Designing a minibinder against an actinomycete DUF3558 domain

The site on this DUF3558 domain-containing protein from Actinomycetes poses a mixed chemical problem. Small polar side chains line its strands, while the surrounding loops present exposed hydrophobic groups next to charged ones. A binder has to cover the greasy parts without leaving the polar ones short of partners. All structures and binding effects here are computed rather than measured.

Target sequence: MRGLLIISTALIAQGVVGCTSTTSGQAPTSSPPQSSVAASTTAAVDVVPKVTKPKNLKAIADACQLLSPQQLQELGASQPRPDKSPWGEGTCTWRNDNLNVHLAPDTTQGKGLAIAYANRRNNSEATTVNGHPGLRSGKESMSCGLWIGASDTQALSISLTVLRDVKPEYKDRCAFAEKVAGMVLSNLPAAS

Starting binder: WTDEEEEEFMERIVDEILEDFERRRKRFEEEGNEEALRALLEFAQEFFSYYERAMLYLRSRRRR

The predicted pose of the binder on its target:
Amino acid sequence: MRGLLIISTALIAQGVVGCTSTTSGQAPTSSPPQSSVAASTTAAVDVVPKVTKPKNLKAIADACQLLSPQQLQELGASQPRPDKSPWGEGTCTWRNDNLNVHLAPDTTQGKGLAIAYANRRNNSEATTVNGHPGLRSGKESMSCGLWIGASDTQALSISLTVLRDVKPEYKDRCAFAEKVAGMVLSNLPAAS
Amino acid sequence: WTDEEEEEFMERIVDEILEDFERRRKRFEEEGNEEALRALLEFAQEFFSYYERAMLYLRSRRRR
Repeated sequence: MRGLLIISTALIAQGVVGCTSTTSGQAPTSSPPQSSVAASTTAAVDVVPKVTKPKNLKAIADACQLLSPQQLQELGASQPRPDKSPWGEGTCTWRNDNLNVHLAPDTTQGKGLAIAYANRRNNSEATTVNGHPGLRSGKESMSCGLWIGASDTQALSISLTVLRDVKPEYKDRCAFAEKVAGMVLSNLPAAS
Repeated sequence: WTDEEEEEFMERIVDEILEDFERRRKRFEEEGNEEALRALLEFAQEFFSYYERAMLYLRSRRRR
């Protein structure tokens, strides 16, 4: 009988080890301050980026067809496993021995990236893939979660997990997830 | 619990599981134990499928 995790992992108390001293002895040079003042309006609201060249994510109803056979061959991924998202839409996972790619389209909630932005954390990062706005939902040691806005009302969740770093491309999980997002976007028709 | 607290808790649990996975993977690679390595990788694939579904649920709900 085995299988209890060792729970007594000591919590690492956060030590603030790197106190930075910022020194800027910058002499102010004459500059056009009026334009920087105008550009520094504090729009301190969570503004969901608009999708300026929308794609129709609904055009591919089977999530397992969001990546083409050629793209899957380039990824070295196979064994499509369809499943359902928490909002009832079809998802798909592909894998190889070292990699797992999960795609979950959200075309039914009608919110696009708004839900991802409402749930973003301090370590979330905005990104752009082929001109489409996206949000990295946080970096974990083995995986990257990524939301991409296909349109203002449709978004795609991408989760990429690397079990072994057998290729240089595997090491930057989030860059790799963005490559997959670009592959999917290239398969989608324009929305209109 | 708030959705943020649940997500943080799940992330802590997963970090511990990942540490154990890394330890076992390295051991089996060093030993050349291909059968145990293959079984471990298969388990990890199934585990991450469940974890991704749980995290997708937590990250897809509007928090307020």

The starting minibinder has two helices. The first lays L18 and F21 against target M142, and the second runs from target L163 and R164 across the strands to P86 and W87. Each mutant is built on the current lead and compared with it.

If R53H is applied to the starting binder, binding is predicted to go down. R53, on the second helix, forms a salt bridge with target D83 and a hydrogen bond to the K84 backbone. Histidine, shorter and mostly neutral, instead rests against target P86, W87 and S157, hydrogen bonding to the serine. The pose shifts, and binder R25, R61 and R63 lose contacts too, which the new packing apparently cannot repay.

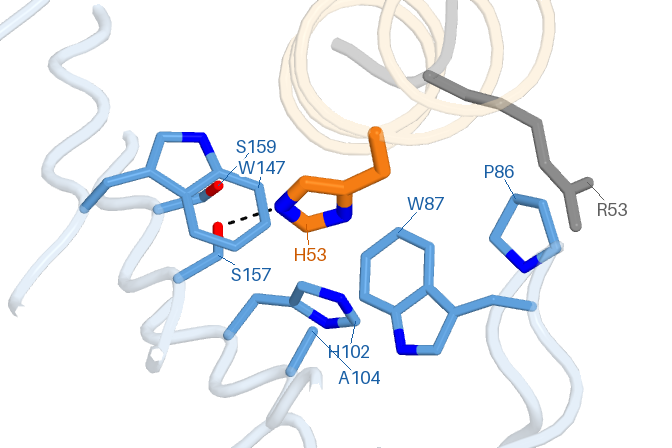
R53H near target P86, W87 and S157, with the old binder laid onto the new pose; the old side chain is gray, the new one orange and the target's residues blue. Dashes in these pictures mark polar contacts in a single prediction; the text counts only contacts that most of the models share.

E11D/R62P is expected to strengthen the complex. On the first helix, D11 keeps the salt bridge to target R121 that E11 makes, without sitting close to the like-charged target E140. In the tail, proline removes a positive charge near target K111 and makes no steady contact itself. Binder L56 gains target S85 and A104 while leaving W147, and binder E7 loses its salt bridge to R121. Reduced repulsion is a plausible explanation, though neither swap is isolated. This mutant becomes the current lead.

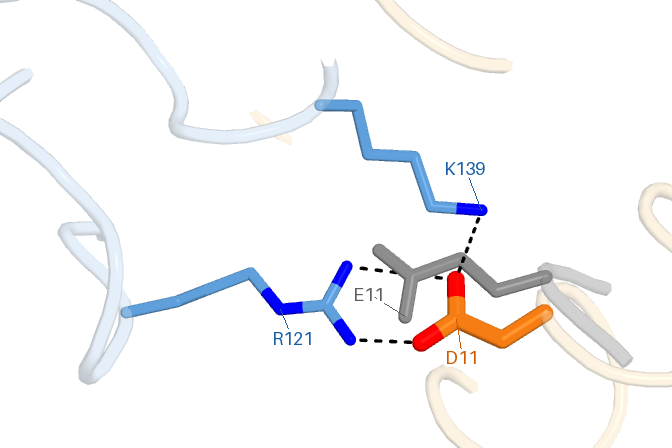
E11D with target R121 and K139, the old binder laid onto the new pose.

The Y51N/R64H mutant is predicted to lose a great deal of affinity. Y51, on the second helix, only grazes target S143, and asparagine only grazes target I7. The terminal residue has no steady contact in either form. Binder D15 loses a salt bridge to target K139, while binder E46 gains one to R95. These changes hardly account for so large a drop.

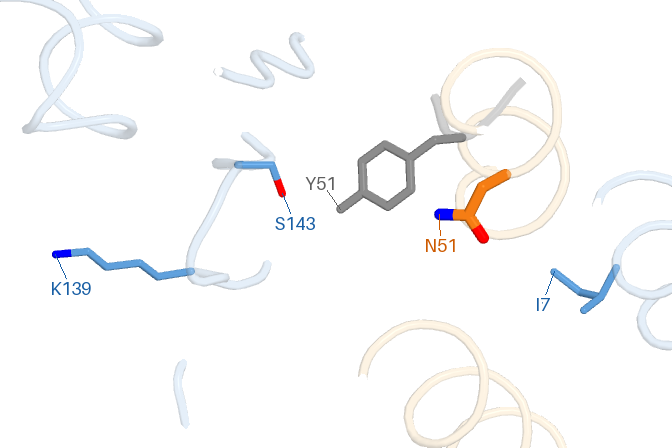
Y51N with target I7, K139 and S143.

W1H/F9Y appears strongly detrimental to predicted binding. Neither the first residue nor position 9, on the first helix, holds a steady target contact before or after. The effect may be indirect: as the pose moves, binder E52 stops packing against target H102, and binder L56 trades S85 and A104 for W147.

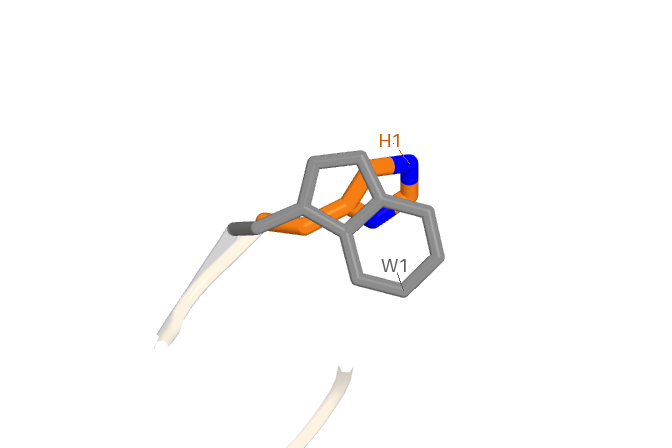
W1H, the old binder laid onto the new pose, with no target residue near enough to draw.

Under F9D/I13P, the modelled interaction is heavily disfavoured. Neither original side chain touches the target steadily, and the mutant cannot be placed with any confidence. Proline lacks the amide hydrogen that a helix needs, and aspartate is also a poor helix former, so damage to the first helix is a reasonable inference.

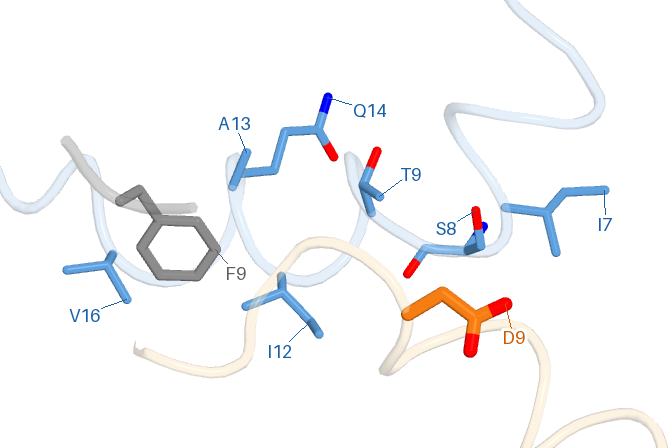
F9D near target I7, T9, I12 and A13, the mutant laid onto the earlier design's pose.

The F9M mutant, modelled with the target, seems no different as a binder. Methionine, like phenylalanine, makes no lasting target contact, so this position evidently does not need a ring. Binder E52 again loses its packing on target H102, which suggests that this loss alone is not costly. The current lead keeps F9.

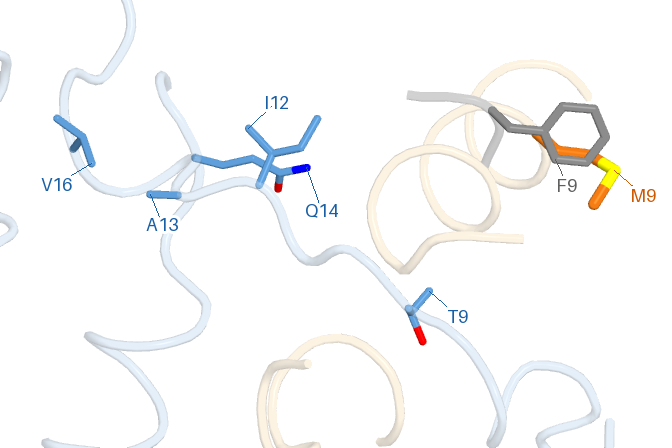
F9M with target T9, I12, A13, Q14 and V16.

With R12G/R61E applied, binding is expected to go down. Position 12 has no steady contact either way, and tail residue 61 hydrogen bonds to target N119 through its backbone, so that bond survives the charge reversal. Elsewhere, binder E42 gains a salt bridge to target R95, while binder E52 and L56 lose packing on H102 and S85. Glycine may loosen the first helix, but its effect cannot be separated from that of the new charge.

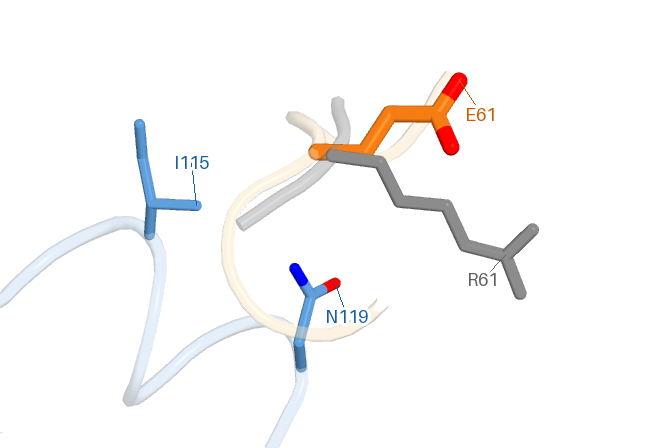
R61E with target I115 and N119.

L18F/E52N is expected to strengthen the complex. On the first helix, L18 touches target M142, and the larger phenylalanine covers E140 as well. On the second, E52 hydrogen bonds to target H102 and S159, whereas N52 bonds to N100 and S159 and still rests against H102. A neutral amide can both donate and accept hydrogen bonds and is cheaper to bury than a carboxylate, which may suit these polar strands. Either swap could be responsible, and the gain comes despite lost contacts at binder D15 and R63. Both carry forward in the current lead.

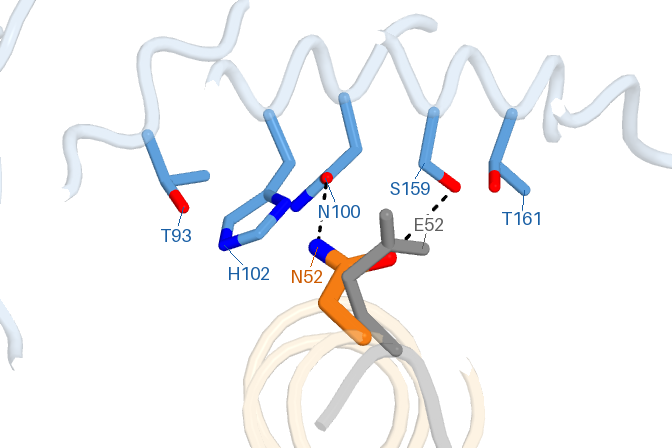
E52N with target T93, N100, H102, S159 and T161.

The R63Y mutant is predicted to lose affinity. In the tail, R63 lies against target N119 and R121 and hydrogen bonds to the backbones of A118 and R120. Tyrosine keeps only a packing contact with A118. The flexible arginine probably fits this run of backbone groups better than a rigid ring, and a new bond from binder R59 to the target S137 backbone does not appear to compensate.

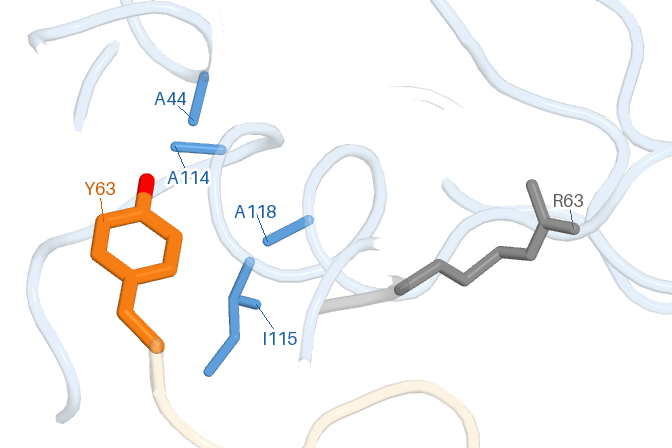
R63Y with target A114, I115 and A118, the old binder laid onto the new pose.

L41S/P62I appears highly detrimental to modelled binding. L41, on the second helix, packs against target L163 and R164, while the small, polar serine reaches only L163. P62 just brushes target A118, and isoleucine has no steady contact. The binder adopts a different pose, perhaps through losing a hydrophobic anchor, although freeing the tail from its proline could also contribute.

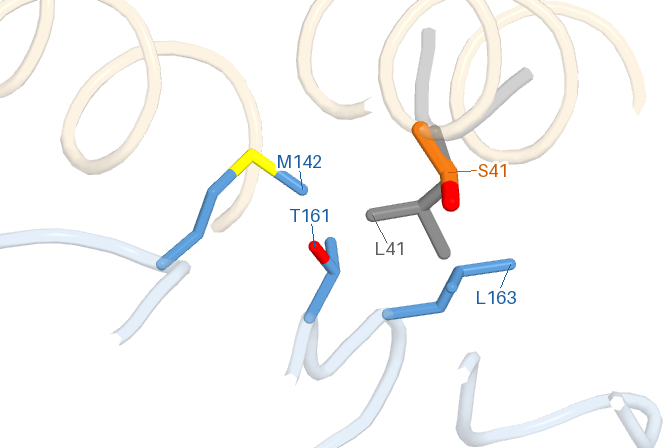
L41S with target M142, T161 and L163, the old binder laid onto the new pose.

Under F21L/N52G, the interaction is predicted to be strongly disfavoured. F21, on the first helix, spans target M142 and L163, but leucine scarcely reaches M142. Glycine gives up the hydrogen bonds of N52 to target N100 and S159 and its packing on H102. Binder L41, A44 and Q45 also lose contacts. Hydrophobic cover and polar pairing are removed together, so the cost of each is unknown.

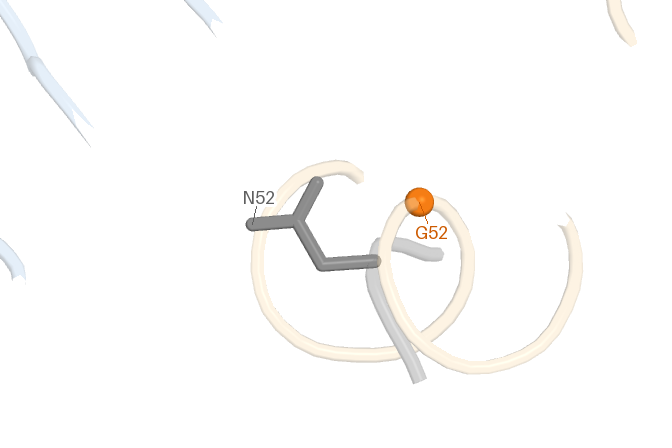
N52G, the old binder laid onto the new pose, with no target residue near enough to draw.

The F48I mutant, modelled in the complex, is seemingly a stronger binder. F48, midway along the second helix, touches target M142, T161 and L163. Isoleucine keeps T161 and L163 and exchanges M142 for N100. Binder Y51 now packs against target S143, while binder A44 loses L163 and E46 loses a salt bridge to R81. The smaller, branched side chain may let the helix seat better on the strands. F48I joins the current lead.

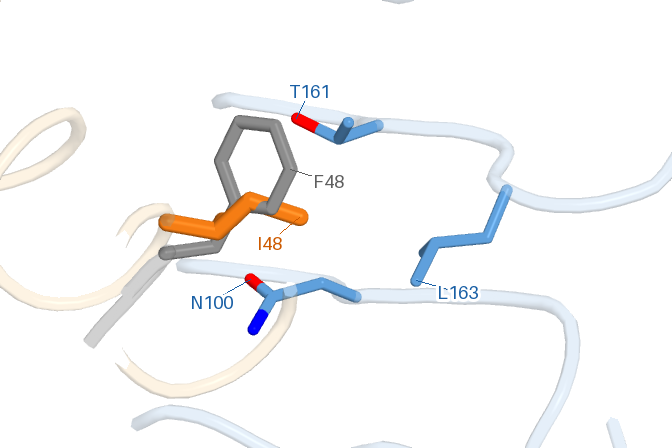
F48I with target N100, T161 and L163, the old binder laid onto the new pose.

If Q45H is applied, computed binding goes down. Q45, on the second helix, packs against target R95 and L163 and hydrogen bonds to N100 and the backbones of N96 and L99. Histidine keeps most of this but misses L99, so the flexible amide probably matches these partners better than a ring. Despite gains elsewhere, the shifted pose also separates binder F18 from target E140 and binder Y51 from S143.

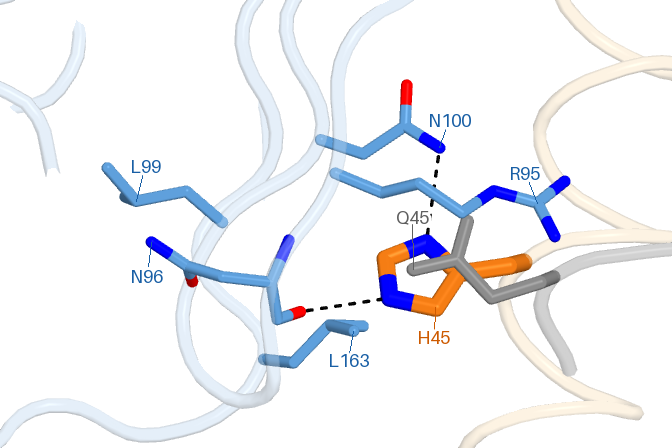
Q45H with target R95, N96, L99, N100 and L163, the old binder laid onto the new pose.

R53H, now made on the current lead, is expected to leave the complex about as strong as before. Histidine again gives up the salt bridge to target D83 and packs against P86, while binder L56 gains target W147. Unlike in the starting design, arginine has no bond to the target K84 backbone to lose, and the tail contacts hold, which may explain the different result. R53 stays.

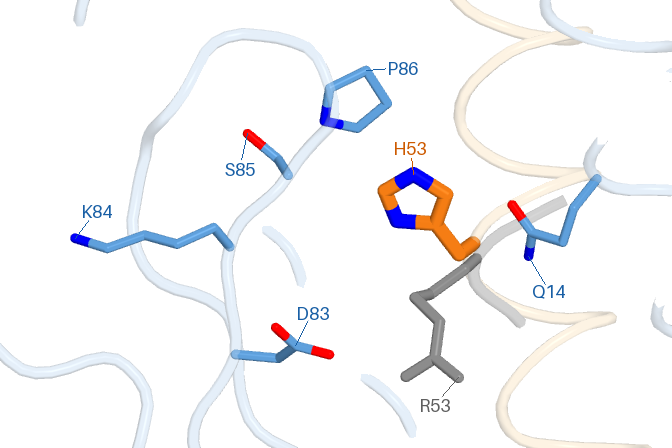
R53H with target D83, K84, S85 and P86.

The E6F mutant is predicted to keep roughly the affinity of the current lead. Neither glutamate nor phenylalanine makes a steady target contact from this early turn of the first helix. The added hydrophobic surface seems to find nothing to cover, and E6 stays.

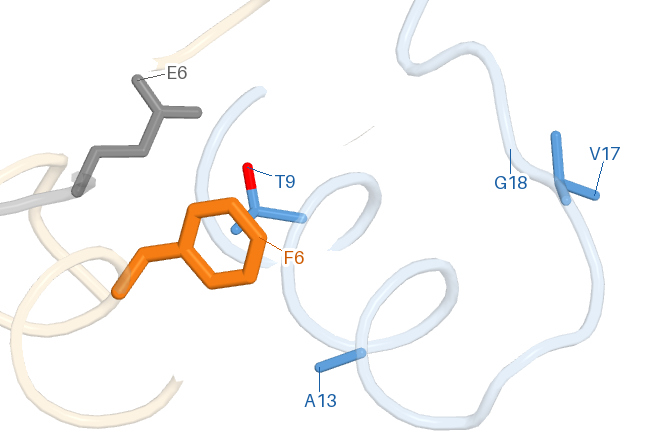
E6F with target T9, A13, V17 and G18.

L41I appears detrimental to predicted binding. Isoleucine retains target R164 but touches D97 in place of L163, and binder Y51 loses its hold on target S143, although L56 and the tail end of the binder gain contacts. Since the two side chains are isomers, shape probably matters here: branching nearer the backbone seems to fit less well against target L163.

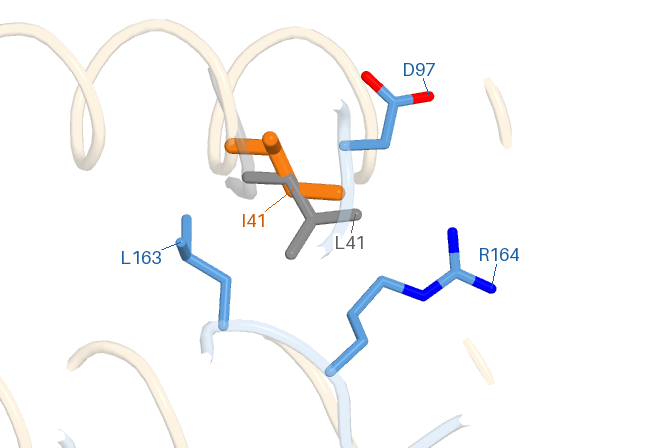
L41I with target D97, L163 and R164.

Under E46D, the modelled interaction is sharply disfavoured. E46, on the second helix, only skims target R95. Aspartate forms a salt bridge with it, and binder Q45 and S49 add hydrogen bonds to the same arginine. Meanwhile binder F18 loses target E140 and binder Y51 loses S143. The shorter acid may draw the helix toward R95 at the expense of the opposite edge, and it also favors a helix less than glutamate does.

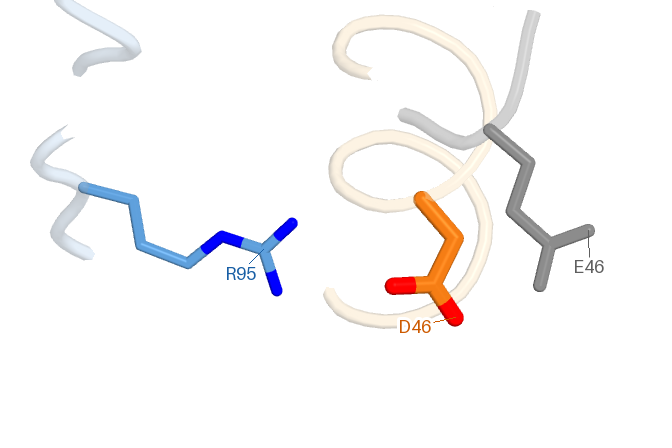
E46D with target R95.

The best design overall is E11D/L18F/F48I/E52N/R62P. It is predicted to bind far better than the start, with a confidently modelled interface.

Final binder: WTDEEEEEFMDRIVDEIFEDFERRRKRFEEEGNEEALRALLEFAQEFISYYNRAMLYLRSRPRR

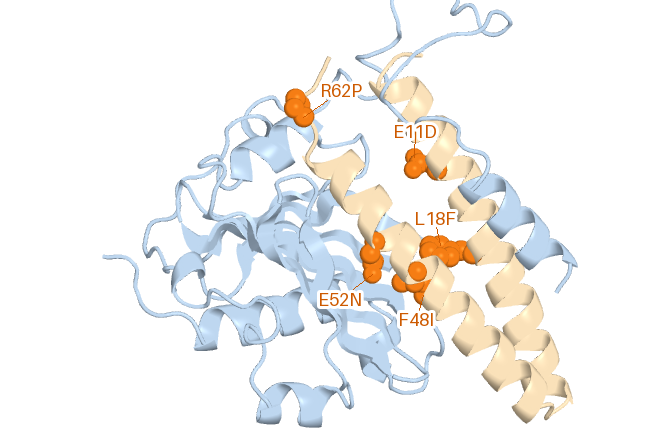
The whole final complex, with the target pale blue, the binder pale orange and the side chains that differ from the start as orange spheres.

The predictions favor hydrophobic cover of target M142 and L163, shaped to each position: phenylalanine at binder 18 and 21, leucine at 41 and isoleucine at 48. Single swaps support the last two choices, whereas the phenylalanines are tested only alongside other changes. On the polar strands, the models favor neutral amides, with binder Q45 and N52 both bonding to target N100 and N52 also reaching S159. Binder L56, Y57 and S60 cover the region around target P86 and W87, though none is varied.

Around the rim, the favored design pairs binder E7 and D11 with target R121, E29 with R164 and R53 with D83, although that last pair seems dispensable in the later design. Binder R63 lies along target A118 and N119, where tyrosine is predicted to do worse.

The predictions argue against shrinking the side chains at binder 21, 41 and 52, and against proline or glycine within the helices, though that evidence comes from paired swaps. They also discourage gaining a salt bridge to target R95 at the price of contacts elsewhere. Each mutant that parts binder Y51 from target S143 after F48I is predicted to bind less well, so that contact looks worth preserving.